Q: What is the starting design, and how does it sit?

A: It is a nanobody against an HTH marR-type domain-containing protein from Acidihalobacter aeolianus. All structures and binding effects here are computed, and only experiments could confirm them.

Q: Here are the sequences, numbered sequentially rather than by an antibody scheme.

Target: MRLTPRQIRALSMLGKNPVSRATLDEHAGCSNSPALIAGLRRMGLALPCTMVPCRDRDGRKTHYGLYRATGDDRRKIAELLGDSE

Starting nanobody: QVQLQESGGGLVQAGGSLRLSCAVSGIIFSSSAMYWYRQAPGKQRELVAIIFAGGSINYADSAKGRFTISRDNTKNTVYLQMDNLKPEDTAVYYCNAIRRMAQYWGQGTQVTVSS

The predicted pose of the binder on its target:
Amino acid sequence: MRLTPRQIRALSMLGKNPVSRATLDEHAGCSNSPALIAGLRRMGLALPCTMVPCRDRDGRKTHYGLYRATGDDRRKIAELLGDSE
Amino acid sequence: QVQLQESGGGLVQAGGSLRLSCAVSGIIFSSSAMYWYRQAPGKQRELVAIIFAGGSINYADSAKGRFTISRDNTKNTVYLQMDNLKPEDTAVYYCNAIRRMAQYWGQGTQVTVSS
């Protein structure tokens, strides 16, 4: 059994850069994938989040989460993906 | 063939201790992240503890202060020391490994804590 493609993609992105919820769901406005992030946190990641004000594609005021991997998170991600030396 | 074999479960009185073991074969254990989960009847499987190959350890709130996860890479074995056991700790305990985007599960070991 493998990690899901969404999990693998999210881990790969977070290992490189901060990731917005909007990046995880490009066309749902500033909406979110909270279940995906909760699952990653259950795998042992912290993934601290900042809520940032924004506007959706219809101009409505909303917020998005910006997730950032800590240094410890990046080491864990490398292990889970098999990228560690 | 990858195998995860849990052992050390059983019946214990409240306040007692048990040590669970999970012997791993068929993958490189020293580079695997190791997890303990538990599942009580009628409940969802829940995380108990994690030990990463790099040494990082995480505990669920229910386990903090009472349970200790450890690993021995020379024996390809992960352990869960459970102290001050309570009836609500009664569950099947599962070993889980993640390596290189693949995950593997043991068959579980029953822990029953009597009051």

Which residues meet?

A: In the binder's CDR1, Tyr35 hydrogen-bonds to the backbone of target Met43. In CDR2, Phe52 rests against target Gly44, Lys76, Glu79 and Leu80, while Ala53, Gly54, Ser56 and Asn58 supply hydrogen bonds. In CDR3, Met101 and Gln103 pair backbone to backbone with target Met1, Leu3 and Leu80.

Q: In trial 1, does a variant with Ala33→Tyr, Ala53→Arg, Met101→Leu and Gln103→Leu outperform the starting design?

A: No, it is predicted to underperform badly. It finds no reliable placement, so its contacts are unknown. Ala33 and Ala53 sit by target Glu79, where much larger side chains may not fit. The start remains the running best.

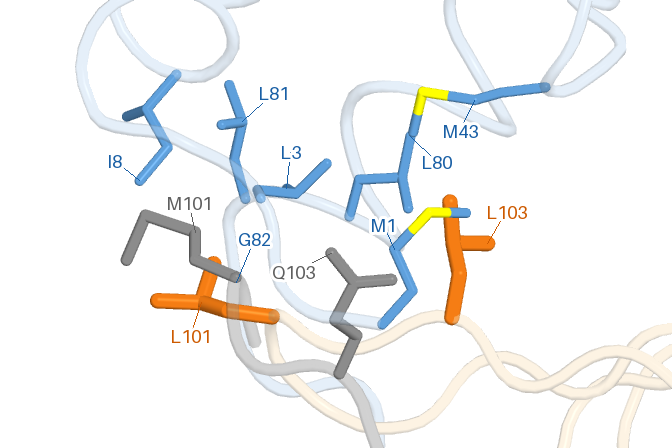
Met101→Leu and Gln103→Leu near target Met1, Leu3 and Leu81, with old side chains gray, new ones orange and target residues blue. Throughout, dashed lines are the polar contacts of just the one model drawn; some don't hold up in repeat predictions, and the text doesn't count them.

Q: Could trial 2's Ala33→Val, Gly54→Phe, Met101→Val and Ala102→Val give a tighter hold?

A: Yes, a tighter hold is predicted. Phe54 keeps glycine's backbone bond to target Glu79 and adds a ring against Arg75, Lys76 and Glu79, whose carbon stems can offer a greasy surface. Val33 reaches target Leu80, which alanine only grazes. Val101 preserves methionine's contacts, and Val102 stays peripheral. Phe52 loses target Leu80, and Ser56 its bond to target Asp72. The added packing plausibly outweighs these losses, and all four replacements enter the running best.

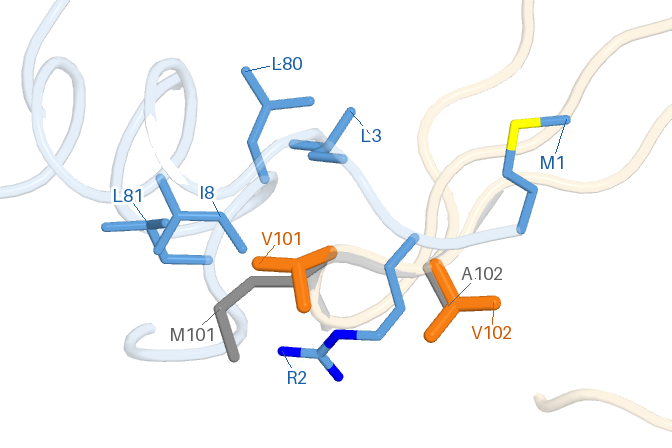
Met101→Val and Ala102→Val near target Arg2, Leu3, Ile8 and Leu81.

Q: What happens to binding with trial 3's Phe52→Leu, Ile98→Val and Val101→Pro?

A: It probably deteriorates sharply, and no dependable pose emerges. Proline lacks the amide hydrogen for Val101's backbone pairing with the target, while the other replacements shrink side chains that touch it. Any could be responsible.

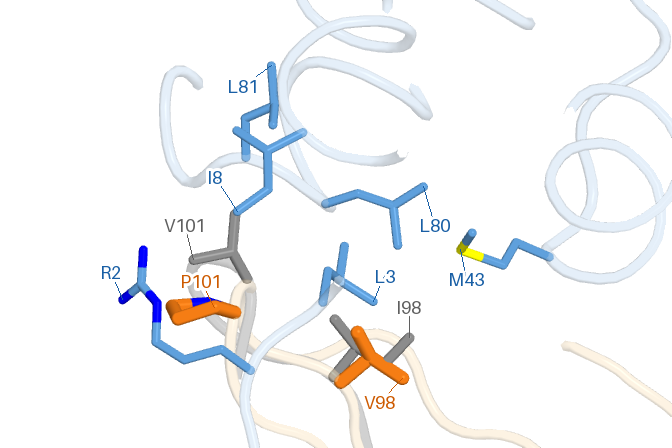
Val101→Pro and Ile98→Val, overlaid on the earlier pose, near target Leu3, Leu80 and Leu81.

Q: What do you predict for target engagement with trial 4's Ser31→Val, Ile50→Phe, Phe54→Trp and Ser56→Leu?

A: Probably much weaker engagement. Ile50 lies against target Met43, and Phe54 along the helix bearing target Arg75. Larger rings might crowd both sites, but the variant's placement is too uncertain to tell.

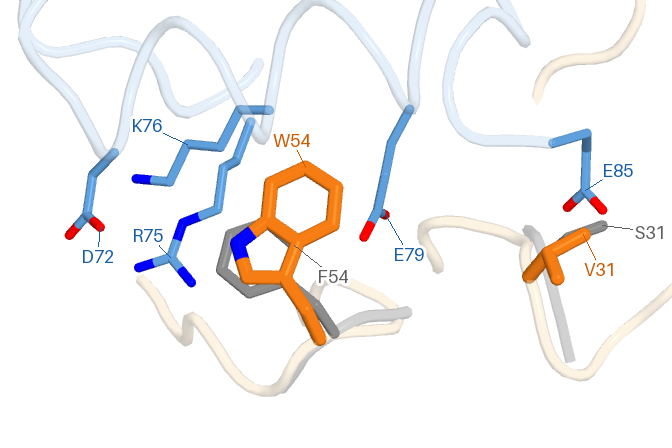
Phe54→Trp and Ser31→Val, overlaid on the earlier pose, near target Arg75, Glu79 and Glu85.

Q: What verdict would you give trial 5's Phe52→Glu, Phe54→Gln and Val101→Thr?

A: Unfavourable; predicted binding falls steeply, with no settled pose. Three hydrophobic contact residues turn polar, and Glu52 brings negative charge near target Glu79. Burying such groups without partners is usually costly.

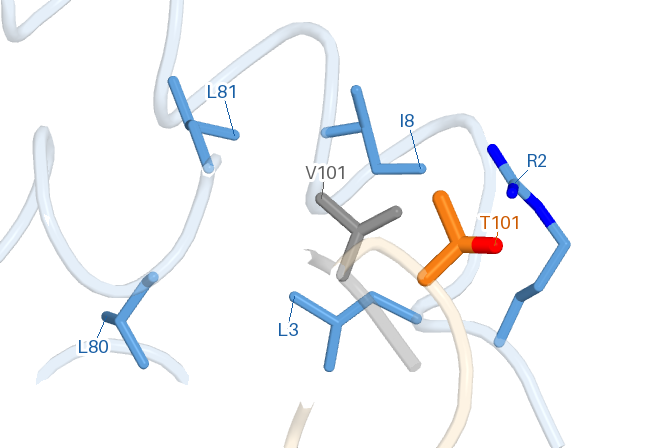
Val101→Thr, overlaid on the earlier pose, near target Leu3, Ile8 and Leu81.

Q: Does trial 6, with Tyr35→Arg, Phe54→Met and Ser56→Asp, outperform the running best?

A: No, it is predicted to underperform. Asp56 gains a salt bridge to target Arg75, and Phe52 regains target Leu80. However, Arg35 only brushes target Met43, Met54 keeps the backbone bond without the ring's packing, and Asn58 loses its hydrogen bonds. The gains apparently cannot cover the losses.

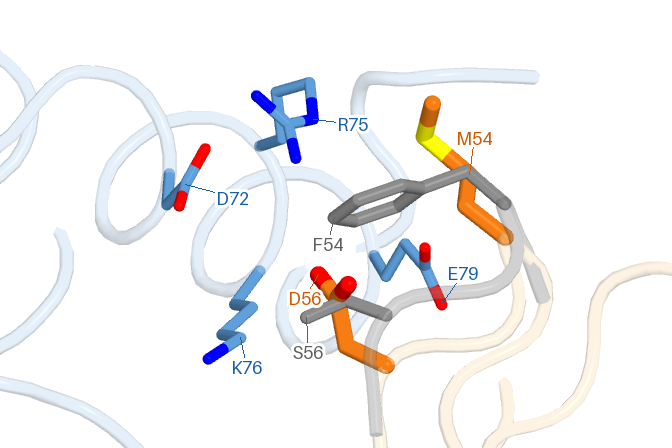
Phe54→Met and Ser56→Asp near target Asp72, Arg75, Lys76 and Glu79.

Q: Could trial 7's Ala53→His, Ser56→Asp, Ile98→Phe and Val102→Phe tighten the hold?

A: No, a far looser hold is expected. Ala53 and Ile98 adjoin target Glu79 and Leu80 respectively, where rings may be too bulky. Without a trustworthy pose, there is no telling whether Asp56 forms its salt bridge again.

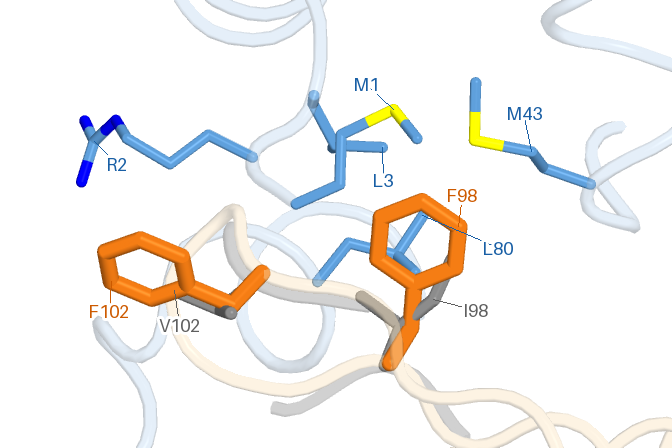
Ile98→Phe and Val102→Phe, overlaid on the earlier pose, near target Met1, Arg2 and Leu80.

Q: What happens when the binder carries trial 8's Tyr35→Phe, Ile50→Val, Phe52→Asn and Ala53→Arg?

A: Binding probably deteriorates greatly, and the model cannot place the binder with confidence. The replacements remove Tyr35's hydroxyl, trim Ile50 beside target Met43 and take away the central ring at 52. Arg53 could in principle pair with target Glu79, but nothing here supports that.

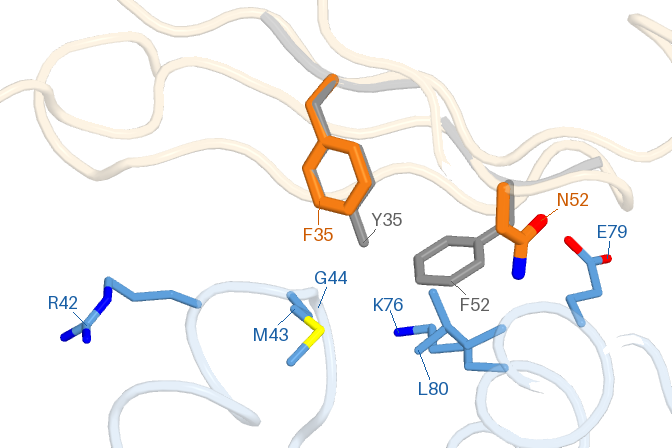
Tyr35→Phe and Phe52→Asn, overlaid on the earlier pose, near target Met43, Gly44 and Lys76.

Q: How would trial 9's Ile50→Pro, Phe52→Trp and Arg100→Asp affect engagement?

A: Engagement is probably far weaker, with no credible pose. Proline may distort the strand leading into CDR2, and Asp100 reverses a charge beside target Gly82, near the acidic tail. Tryptophan's own effect cannot be separated from theirs.

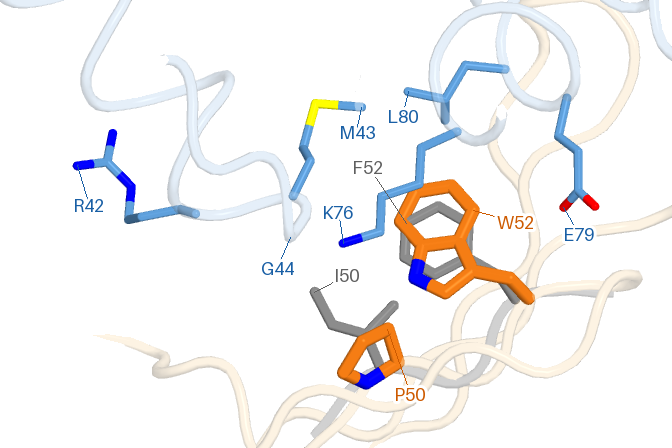
Phe52→Trp and Ile50→Pro near target Met43, Gly44, Lys76 and Leu80.

Q: What is the verdict on trial 10's Val33→Leu, Tyr35→Val, Asn58→Ile and Val101→Leu?

A: Unfavourable; computed binding drops a long way, and the placement is unresolved. The side chains at 35 and 58 can no longer hydrogen-bond to the target, while leucines reshape the contacts around target Leu80 and Leu81. Which matters most is unclear.

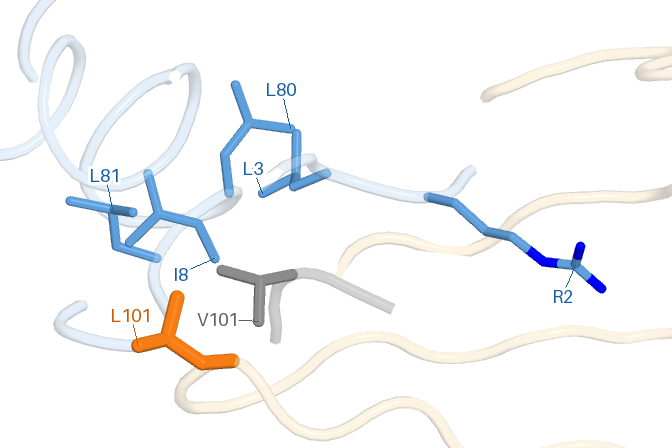
Val101→Leu near target Leu3, Ile8, Leu80 and Leu81.

Q: Does trial 11's variant, with Asn58→Leu, Arg100→Gly and Val102→Phe, beat the running best?

A: No, it is predicted to fall far short, without a convincing pose. Leucine cannot reproduce Asn58's side-chain bonding near target Gly44 and Lys76, and glycine removes the arginine beside target Gly82, perhaps also loosening CDR3.

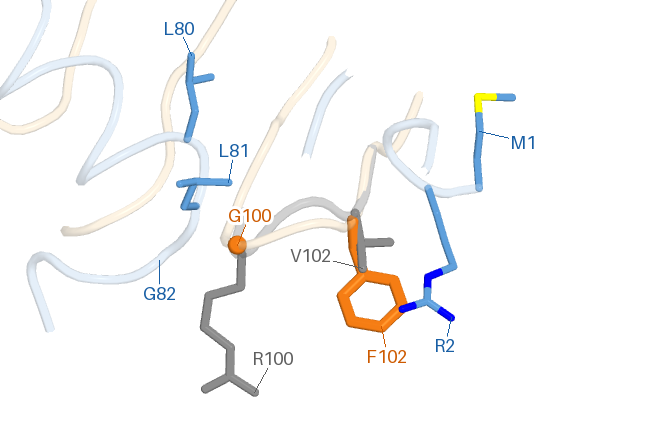
Arg100→Gly and Val102→Phe near target Met1, Arg2 and Gly82.

Q: Could trial 12's Phe54→Asp, Asn58→Lys and Gln103→Phe grip the target more tightly?

A: No, the predicted grip is much looser. Asp54 trades the ring for a negative charge near target Glu79, a plausible cost. With no firm pose, the effects of Lys58 and of Phe103, near target Met1, remain unknown.

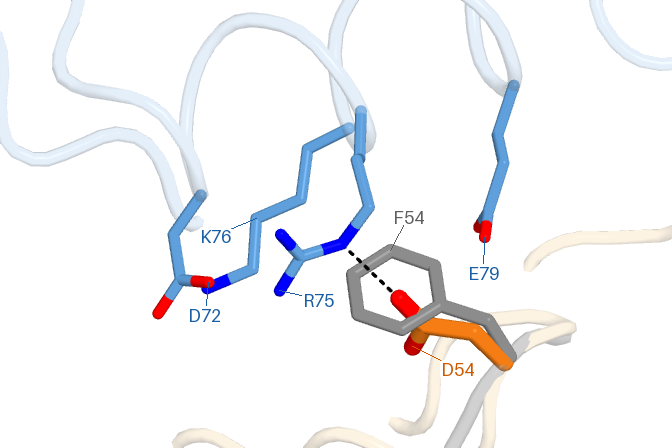
Phe54→Asp near target Asp72, Arg75, Lys76 and Glu79.

Q: What happens to binding with trial 13's Ser31→Lys, Phe52→Trp and Ala53→Val?

A: It probably improves. Trp52 keeps phenylalanine's contacts and also reaches target Leu80. Val53 retains the backbone bond to target Glu79 and now leans on that residue, as does Val33. Lys31 makes no lasting contact, whereas serine touches target Glu85, and Arg100 leaves target Gly82. Fuller packing along the helix may explain the gain, which suggests that tryptophan alone is not the trouble in trial 9. All three join the running best.

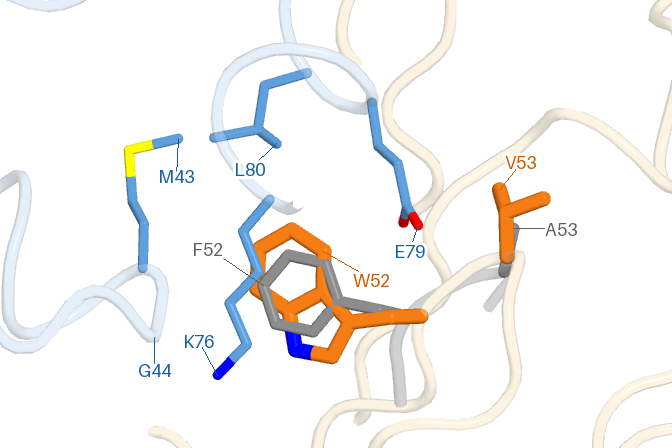
Phe52→Trp and Ala53→Val near target Gly44, Lys76, Glu79 and Leu80.

Q: What do you expect for engagement from trial 14's Val53→Phe, Asn58→Tyr and Ile98→Phe?

A: Probably much weaker engagement, with no clear pose. Three rings replace smaller residues that already meet target Glu79, Lys76 and Leu80, so crowding is a reasonable guess.

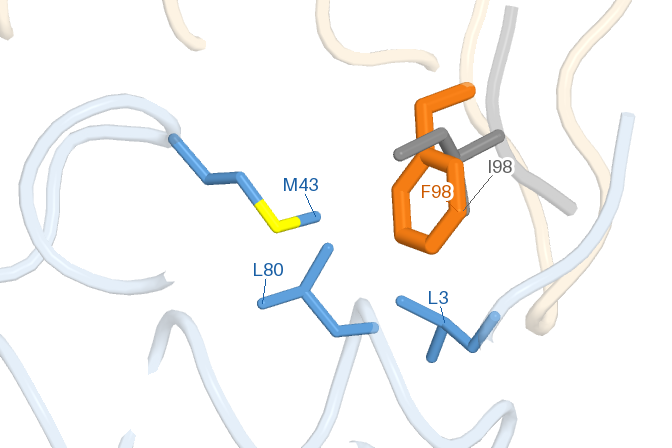
Ile98→Phe near target Leu3, Met43 and Leu80.

Q: How would you judge trial 15's Tyr35→Asn, Asn58→Phe and Val101→Glu?

A: Unfavourable; modelled binding goes down heavily. Asn35 loses hold of target Met43, and Phe58 touches target Gly44 but gives up the bond to Lys76. Glu101 loses both backbone pairing and packing with target Leu3, and sets a charge against hydrophobic Ile8 and Leu81, which is likely costly.

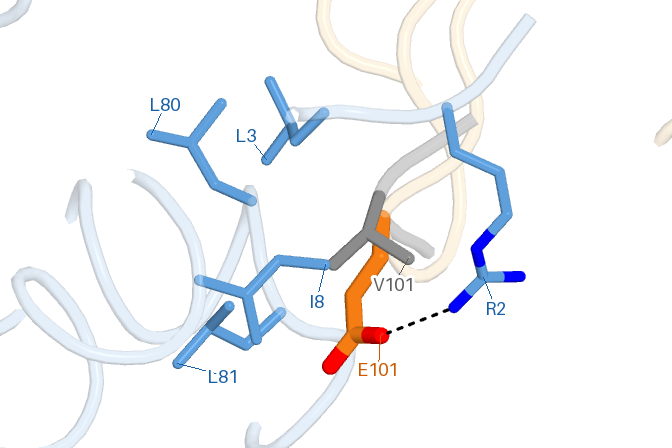
Val101→Glu near target Leu3, Ile8, Leu80 and Leu81.

Q: Does trial 16, with Val33→Glu, Tyr35→Phe, Val53→Ile and Phe54→Met, outperform the running best?

A: No, it is expected to do far worse, and its pose is undetermined. Val33 touches target Glu79, so glutamate there may be repelled. Met54 again removes the ring beside target Arg75.

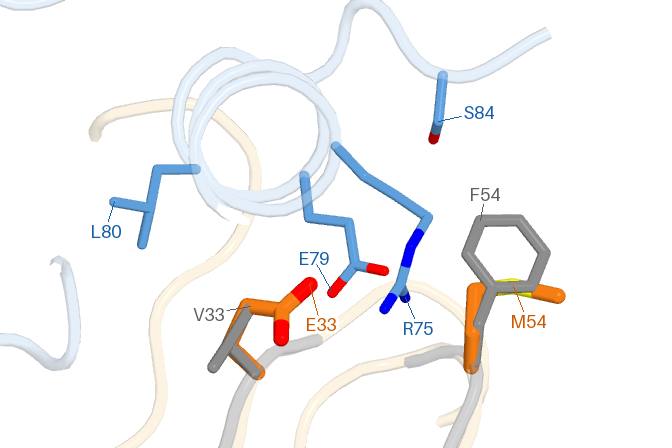
Phe54→Met and Val33→Glu, overlaid on the earlier pose, near target Arg75, Glu79 and Leu80.

Q: Could trial 17's Tyr35→Val, Ser56→Gln and Asn58→Lys give a tighter hold?

A: Yes, a tighter hold is predicted. Gln56 hydrogen-bonds to target Asp72 and Lys76, which the shorter serine only skims. Lys58 trades its predecessor's bond to target Lys76 for contact with Met43 and Gly44. Val35 lets go of target Met43, but the binder's Leu47 and Ile50 now meet that residue and Trp52 bonds to its backbone, perhaps because tyrosine's departure makes room. Val35 and Lys58 each appear in an earlier losing variant, so context seems to matter. All three are kept.

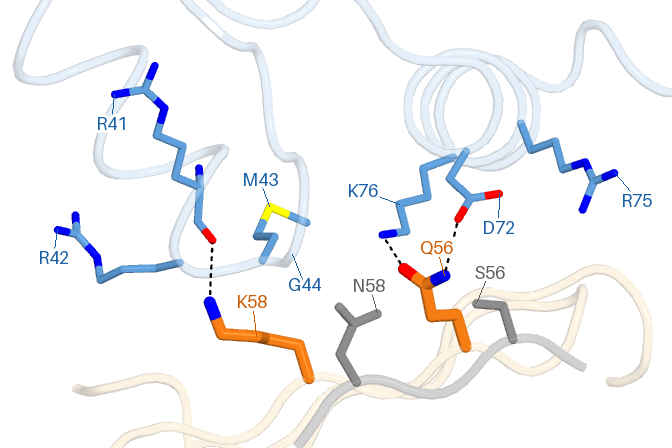
Asn58→Lys and Ser56→Gln near target Met43, Gly44, Asp72 and Lys76.

Q: Which design is best overall?

A: Trial 17's, which also carries the replacements from trials 2 and 13. It is predicted to bind far better than the start, with a moderately confident interface.

Final nanobody: QVQLQESGGGLVQAGGSLRLSCAVSGIIFSKSVMVWYRQAPGKQRELVAIIWVFGQIKYADSAKGRFTISRDNTKNTVYLQMDNLKPEDTAVYYCNAIRRVVQYWGQGTQVTVSS

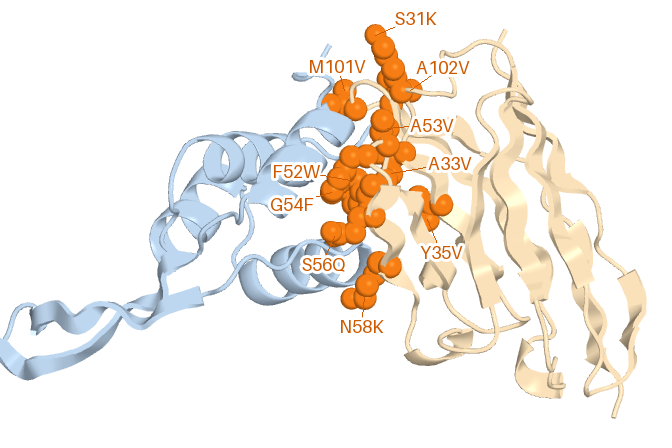
The whole final complex, with the target pale blue, the binder pale orange and side chains that differ from the start as orange spheres.

Q: What does this target want from a binder?

A: The predictions favor hydrophobic cover for the target's helix from Asp72 to Leu81: aromatic Trp52 and Phe54, with compact Val33, Val53 and Ile98. They favor a polar side chain with reach at 56, for target Asp72 and Lys76, and Leu47, Ile50, Trp52 and Lys58 around target Met43. In CDR3, they favor hydrophobic Val101 against target Leu3, Ile8 and Leu81, intact backbone pairing at 101 and 103, and arginines at 99 and 100, which form salt bridges with target Glu85 in the final model.

They disfavor losing the rings at 52 or 54, bulky residues at 53 or 98, acids at 33 or 101, and proline at 50 or 101. Every trial combines several replacements, so these preferences are inferences from groups of changes.